User: The target is an HTH hxlR-type domain-containing protein from Bacteroidota.

Target sequence: MKQIERRSDCPISLSLDIFGDKWTLLILRDFIFFNNRHFNELVTVEKISTNILADRLNRLLENDIVKKEVDRNNKSSYLYSLTEKGIDLIPIVIEIYKWGANNIDGNNANSEFKNEVNSNFNKVTSEIVDRIKTTHNNVYKT

Starting nanobody, numbered sequentially along the chain: EVQLVESGGGVVQPGGSLRLSCAASGFTLRFASIYWYRQAAGIERELIASIIPGDSPNYVDSVKGRFTISRDNSENTMYLQMNSLRAEDTGLYYCAAAEKATFDKDPEKYVDYWGQGTLVTVSS

The predicted pose of the binder on its target:
Amino acid sequence: MKQIERRSDCPISLSLDIFGDKWTLLILRDFIFFNNRHFNELVTVEKISTNILADRLNRLLENDIVKKEVDRNNKSSYLYSLTEKGIDLIPIVIEIYKWGANNIDGNNANSEFKNEVNSNFNKVTSEIVDRIKTTHNNVYKT
Amino acid sequence: EVQLVESGGGVVQPGGSLRLSCAASGFTLRFASIYWYRQAAGIERELIASIIPGDSPNYVDSVKGRFTISRDNSENTMYLQMNSLRAEDTGLYYCAAAEKATFDKDPEKYVDYWGQGTLVTVSS
């Protein structure tokens, strides 16, 4: 990716330059909620194009939000995982879920999970972070 | 070793109710995708109910409004509450779980763990 002049130095604006689009946020959702880690598993419900997916994953790799490793069980494919920097985005994605579940009619939110997010946000967030750290470590251990 | 163990099957009259349980060991259900399948004699096993992480339960049309899938995280157990049972509900019922989420119409190939099945017979 060529170096592009910043729109501004606002931390919100800088963050949006990295993950401020629907496809990037949906890729993060898949890592966080669905535990999907192969290219062909990501954002299939919303039918992301191969070109857009590749572009957004490359941006996440370049910004050290995601890492990519050869799949030990299939050497012709790759596994993607969140880095520590990427794990810091988990609360943001859960807040998007929370806002959508509470404010948008016709959503498909699970009522029990929605209640937990509304009542015990920090606990739910920590449990998801712990699951992600355990899952990602287990994939790479022999 | 991961095990899923179903219980609660039996013989019931039409219009009756049963609650199936599926206890997990060696695997935590809290953030898993969970499923109930059923298989009538001579027919392929069919998905009847599912919960994908964060999403509301989904049901096949023939059981909507009658069956309820749920999970108890403290007991690491999933359930299928079956009400208003009909003769055509007779079959083997399997619980299943996966570490990944999928929205494939046929998620069976993504299932990591299966129970052995529990028989439900609806007859007068």
């Amino acid at each position: 990716m060529k170096q592009i002049e910043r729109r501004s130095d606002c931390p919100i604006s800088l963050s949006l330059d990295i993950f401020g689009d629907k496809w990037t946020l949906l890729i993060l959702r898949d890592f966080i909620f669905f535990n999907n880690r192969h290219f062909n598993e990501l954002v299939t419900v919303e039918k992301i194009s191969t070109n857009i997916l590749a572009d957004r994953l490359n941006r996440l790799l370049e910004n050290d939000i995601v890492k990519k490793e050869v799949d030990r069980n299939n050497k012709s494919s790759y596994l993607y995982s969140l880095t520590e920097k990427g794990i810091d985005l988990i609360p943001i994605v859960i807040e998007i879920y929370k806002w959508g579940a509470n404010n948008i009619d016709g959503n498909n939110a699970n009522s029990e999970f929605k209640n937990e997010v509304n009542s015990n946000f920090n606990k739910v967030t920590s449990e998801i972070v712990d699951r992600i750290k355990t899952t990602h470590n287990n994939v790479y251990k022999t | 070793e991961v095990q899923l163990v179903e219980s609660g099957g039996g013989v019931v009259q039409p219009g009756g109710s049963l609650r199936l349980s599926c206890a997990a060991s060696g695997f935590t259900l809290r953030f898993a995708s969970i499923y109930w399948y059923r298989q009538a004699a001579g027919i392929e096993r069919e998905l009847i109910a599912s919960i994908i992480p964060g999403d509301s339960p989904n049901y096949v049309d023939s059981v909507k409004g009658r069956f309820t899938i749920s999970r108890d995280n403290s007991e690491n157990t999933m359930y299928l509450q079956m009400n208003s049972l009909r003769a055509e509900d007779t079959g083997l019922y399997y619980c299943a779980a996966a570490e990944k989420a999928t929205f494939d119409k046929d998620p069976e190939k993504y299932v990591d763990y299966w129970g052995q099945g529990t028989l439900v017979t609806v007859s007068s």

All structures and binding effects here come from computation, not measurement.

What would you expect R30N, in the binder's CDR1, to do to binding?

Reply: R30 has no assignable contacts, because the starting design has no reliable pose on the target. The mutation is predicted to weaken binding, so the start remains the incumbent, or best design so far. Asparagine is shorter and uncharged, but its placement is uncertain too, so no contact explains the loss.

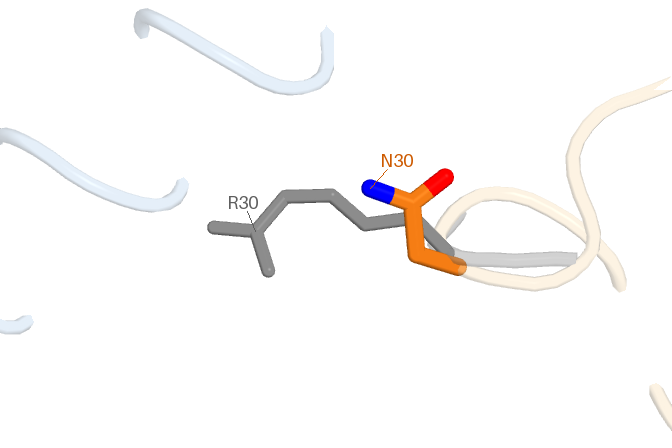
R30N is shown with the old binder laid onto the new pose, the old side chain gray and the new orange, and no target residue (blue in close-ups) near enough to draw. Here and below, any dashes link polar atoms that lie close in one sampled model; only those that persist from model to model count as bonds in the text.

User: Is it true that R30H would leave binding unaffected?

Reply: The arginine's partners are unknown, but no, predicted binding drops. H30 cannot be placed with confidence either. Histidine is mostly neutral, so both replacements may lack a useful charge or reach.

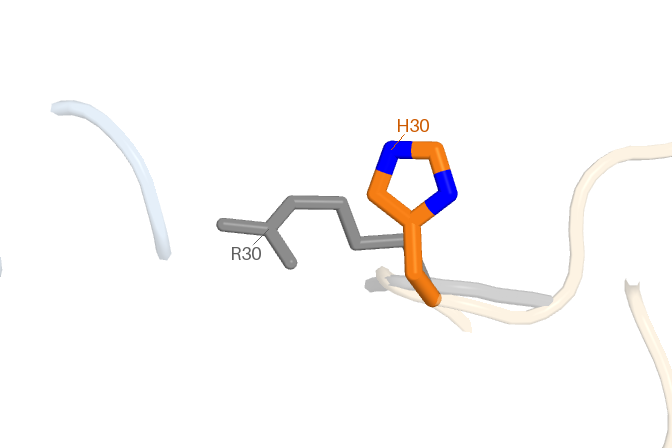
R30H is shown with the old binder overlaid on the new pose and no target residue within drawing range.

User: Does S56D, in CDR2, tend to improve or spoil binding?

Reply: What S56 touches is unclear. The mutation tends to spoil binding in the predictions and is dropped. Aspartate adds bulk and negative charge, but the pose is too uncertain to blame either.

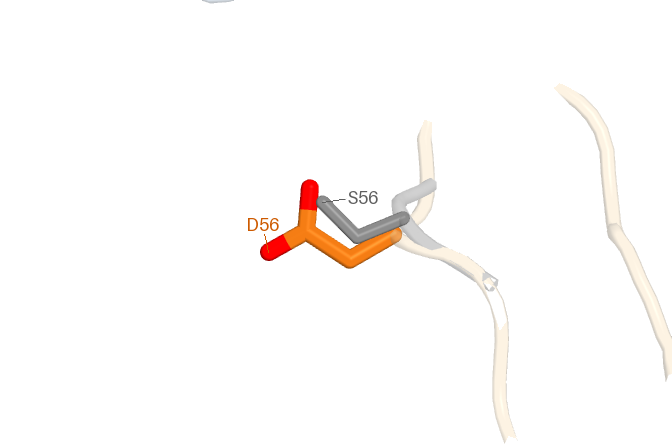
S56D appears with the old binder superimposed on the new pose and no target residue close by.

User: If we swap in S56T, does the binder hold on any differently?

Reply: Starting from the same unplaced serine, yes, its predicted hold loosens. Threonine keeps the hydroxyl and adds a methyl branch. Larger side chains may fit poorly here, though no dependable contacts confirm that.

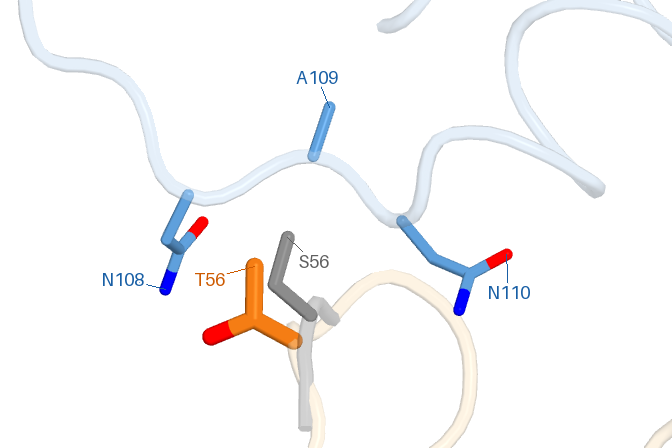
S56T is shown with target residues N108, A109 and N110.

User: What should K100L, in CDR3, do to binding strength?

Reply: K100 has no established partner in the incumbent. Leucine is expected to weaken binding, so lysine stays. Trading a flexible, charged side chain for a hydrophobic one leaves the docking unresolved, and the cause with it.

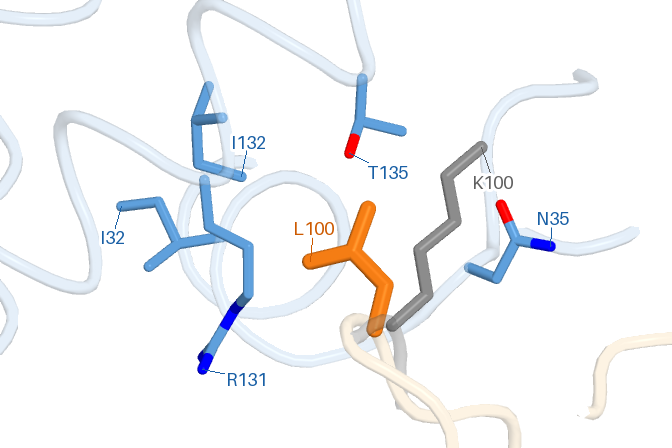
K100L is shown with target residues I32, N35, R131, I132 and T135, the old binder laid onto the new pose.

User: Would K100V leave binding unchanged?

Reply: The lysine's contacts are again undefined. No, computed binding falls, and the variant finds no convincing pose. Valine and leucine both remove a positive charge, which may be their shared problem.

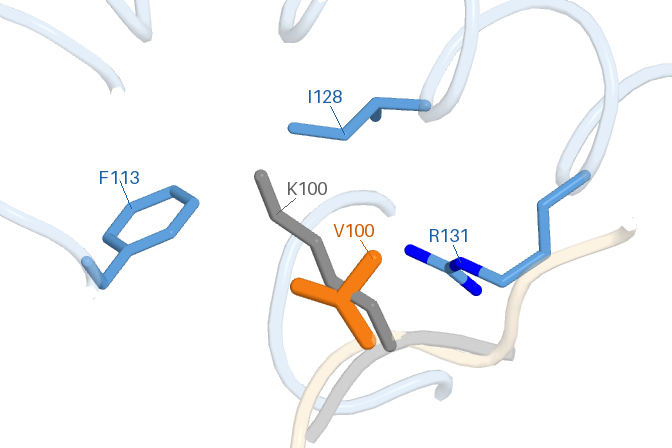
K100V appears with target residues F113, I128 and R131, the old binder overlaid on the new pose.

User: Does R30P help or harm binding?

Reply: It replaces the CDR1 arginine whose partners are unsettled, and is predicted to harm binding. Proline's contacts are equally unclear. It restricts the backbone, but since asparagine and histidine also fare worse, losing arginine is the simpler inference.

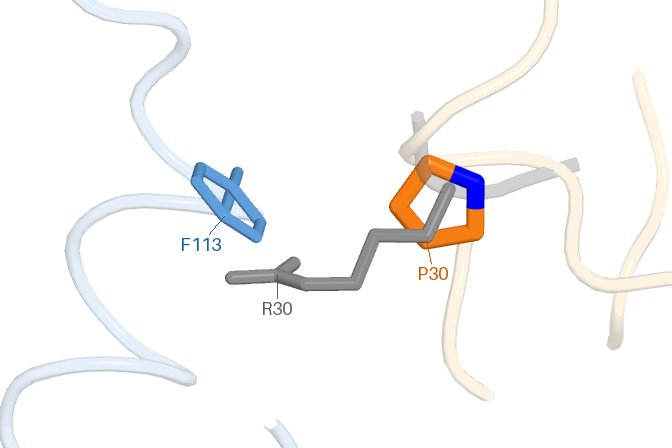
R30P is shown with target residue F113, the old binder superimposed on the new pose.

User: With P53D in CDR2, does the binder grip any differently?

Reply: P53 cannot be tied to any target residue. Yes, the modelled grip weakens, and the incumbent stands. Aspartate brings charge and frees the backbone, but without a trustworthy pose those effects cannot be separated.

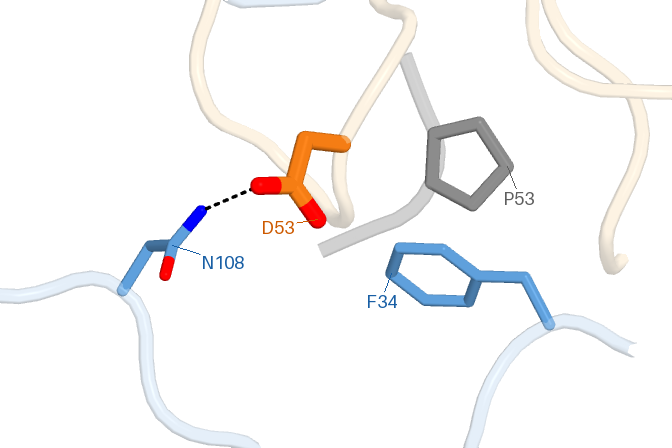
P53D appears with target residues F34 and N108, the old binder laid onto the new pose.

User: What do you expect from K100E?

Reply: This reverses the charge of the CDR3 lysine, whose surroundings are uncertain. The prediction is weaker binding. E100 has no reliable contacts, but the result fits the idea that lysine's positive charge is useful.

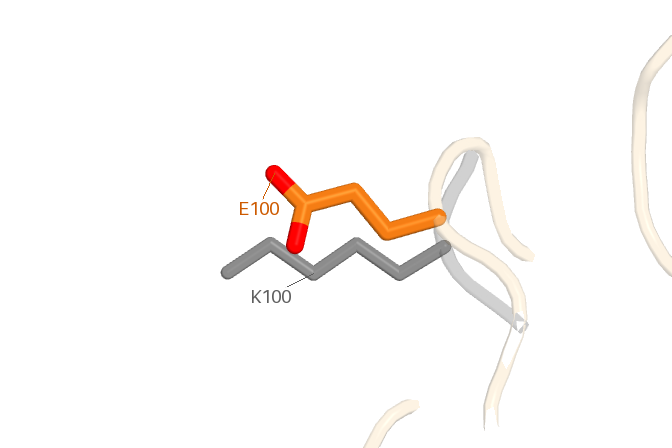
K100E is shown with the old binder overlaid on the new pose and no target residue near enough to draw.

User: Is it true that F103M, also in CDR3, would make no difference?

Reply: F103 has no clear partners in the starting design. Yes, predicted binding is essentially unaffected, and the incumbent keeps phenylalanine. Methionine may be a passable hydrophobic substitute, though the pose remains doubtful.

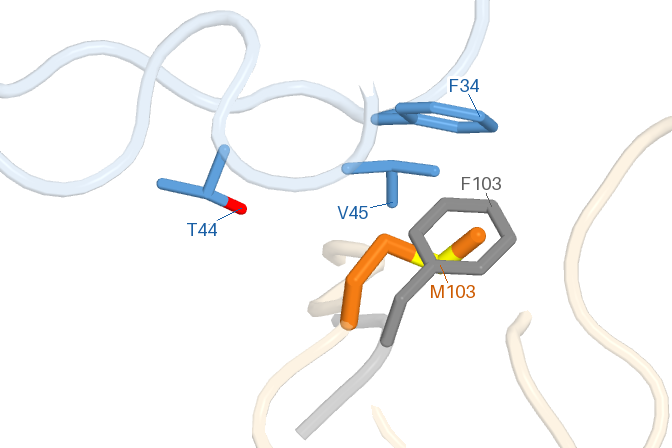
F103M is shown with target residues F34, T44 and V45.

User: Does P53S tend to improve binding or spoil it?

Reply: The CDR2 proline's contacts are undetermined. Serine tends to spoil computed binding and does not settle the pose. Since serine is neutral, charge alone is unlikely to explain the losses at this position.

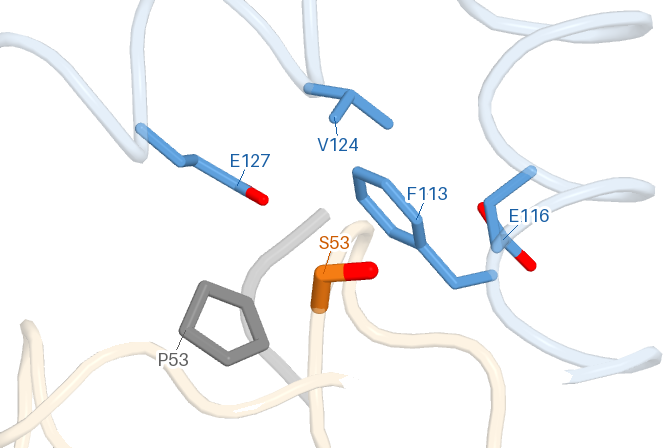
P53S appears with target residues F113, E116, V124 and E127, the old binder superimposed on the new pose.

User: If we use P53A instead, does the hold change?

Reply: The same proline goes, with no known contact to lose. Yes, the predicted hold is poorer, so P53 stays. Alanine's placement is also unreliable, but all three replacements suggest that proline's ring helps shape the loop.

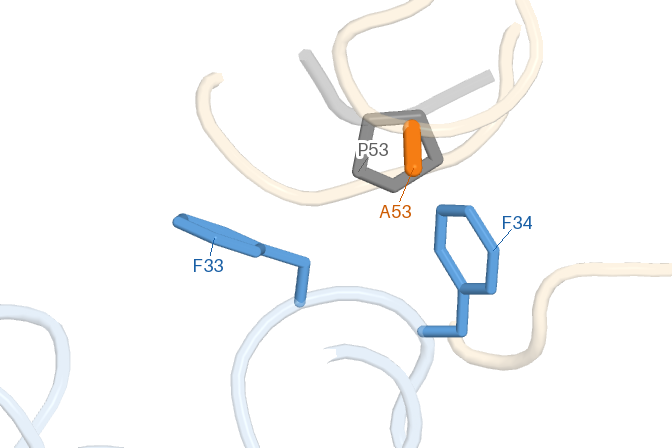
P53A is shown with target residues F33 and F34.

User: What would you expect D55L, in CDR2, to do?

Reply: D55 has no definable contacts in the starting design. The mutation is predicted to strengthen binding greatly, and this variant becomes the incumbent.

The binder now adopts a credible pose, with L55 resting against target F34 and its backbone hydrogen-bonding to target N110. Aspartate is costly to strip of water beside an aromatic ring, whereas leucine benefits from burial. The gain may come from removing the charge, adding hydrophobic contact, or both.

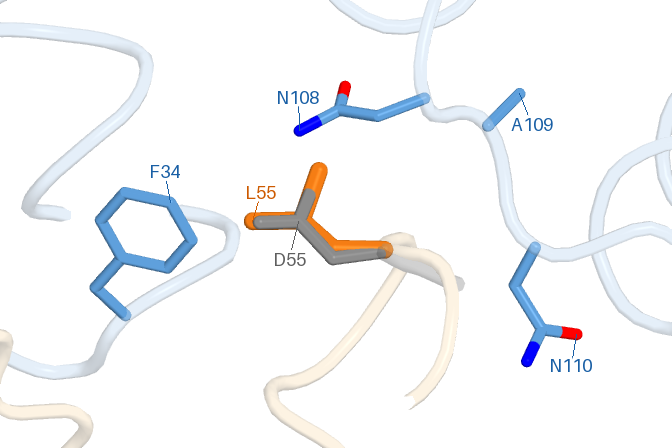
D55L is shown with target residues F34, N108, A109 and N110.

User: Would adding G54I next door leave binding unaffected?

Reply: G54 uses its backbone to hydrogen-bond with target Y97 and with the backbone of target N110. No, predicted binding rises, and the new incumbent carries both G54I and D55L.

I54 keeps those bonds and nestles against target F33, F34, Y97 and F113. Its branched hydrocarbon side chain probably fills an aromatic pocket that glycine leaves empty. That apparently outweighs some losses: binder F31 no longer touches target E127, binder L55 leaves target F34, and binder S56 loses its hydrogen bond to the backbone of target A109.

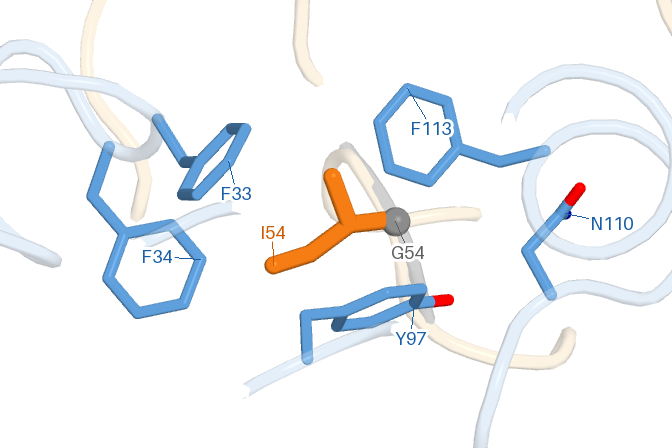
G54I is shown with target residues F33, F34, Y97, N110 and F113.

User: Does S56G improve or spoil binding on this background?

Reply: In the incumbent, S56 lies against target N108 and hydrogen-bonds to that residue's backbone through both its own backbone and its hydroxyl. The mutation seems to do neither in the predictions, so serine stays.

G56 loses the packing and the hydroxyl bond, but keeps the backbone pairing and makes another hydrogen bond from its backbone to N108. The main chain may therefore do most of the work here.

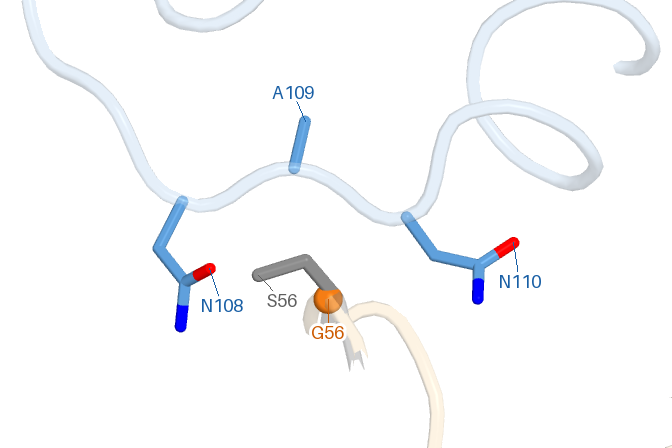
S56G is shown with target residues N108, A109 and N110.

User: If we swap in I51V, does the binder hold on any differently?

Reply: I51, in CDR2, only grazes target N110. The predicted hold is about the same as before, and the mutation is not carried forward. V51 also just brushes N110, while binder S56 stops packing against target N108. Trimming a methyl group probably matters little at so marginal a contact.

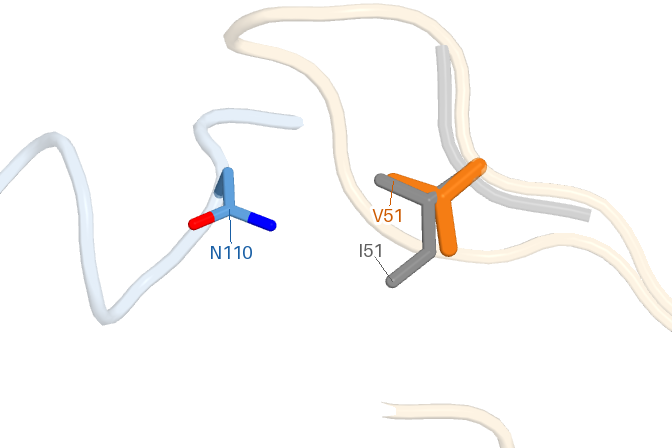
I51V is shown with target residue N110.

User: What would A101N, in CDR3, do to binding strength, if anything?

Reply: A101 sits against target F34, pairs with it backbone to backbone, and makes a backbone hydrogen bond to target N36. The mutation is expected to weaken binding, so alanine stays.

N101 retains both interactions with F34 but loses the bond to N36. The larger polar side chain may nudge the loop out of position without gaining a hydrogen bond of its own.

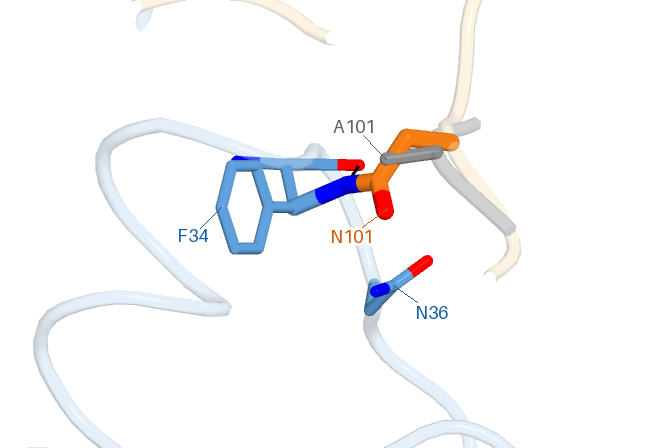
A101N is shown with target residues F34 and N36.

User: Which design comes out best overall?

Reply: The nanobody carrying G54I and D55L, which has a confidently modelled interface and is predicted to bind far better than the start.

Final sequence: EVQLVESGGGVVQPGGSLRLSCAASGFTLRFASIYWYRQAAGIERELIASIIPILSPNYVDSVKGRFTISRDNSENTMYLQMNSLRAEDTGLYYCAAAEKATFDKDPEKYVDYWGQGTLVTVSS

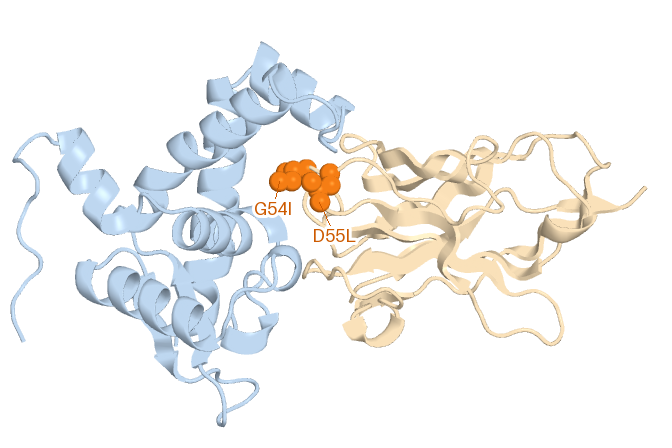
The whole final complex is shown with the target pale blue, the binder pale orange and the side chains from G54I and D55L as orange spheres.

User: What does this target want from a binder?

Reply: The predictions favor hydrophobic side chains around target F34, supported by backbone hydrogen bonds. In CDR2, binder I54 meets the aromatic cluster of target F33, F34, Y97 and F113, and binder I52 also leans on F34. Leucine is strongly favored over aspartate at binder position 55, although its final contact is only through the backbone. Binder residues 54 to 56 hydrogen-bond to the target loop at N108 and N110, with serine or glycine serving about equally at 56.

In CDR3, they favor a small alanine at 101, whose backbone engages target F34 and N36. Binder F103 supplies a hydrophobic side chain against target F34 and V45.

Positive charges complement the target's acidic helix residues. Binder K100 forms a salt bridge with target E41 and lies against target N35. In CDR1, R30 bridges to target E116 and E127, while its neighbor F31 rests on target I128 and R131. These salt bridges may explain why every replacement at 30 and 100 fares worse, though those variants lack a reliable pose.

The predictions argue against removing either charge, replacing binder P53, or putting asparagine at 101. Aspartate and threonine at 56 are also disfavored, although that evidence, like that for P53, comes only from the uncertain starting background.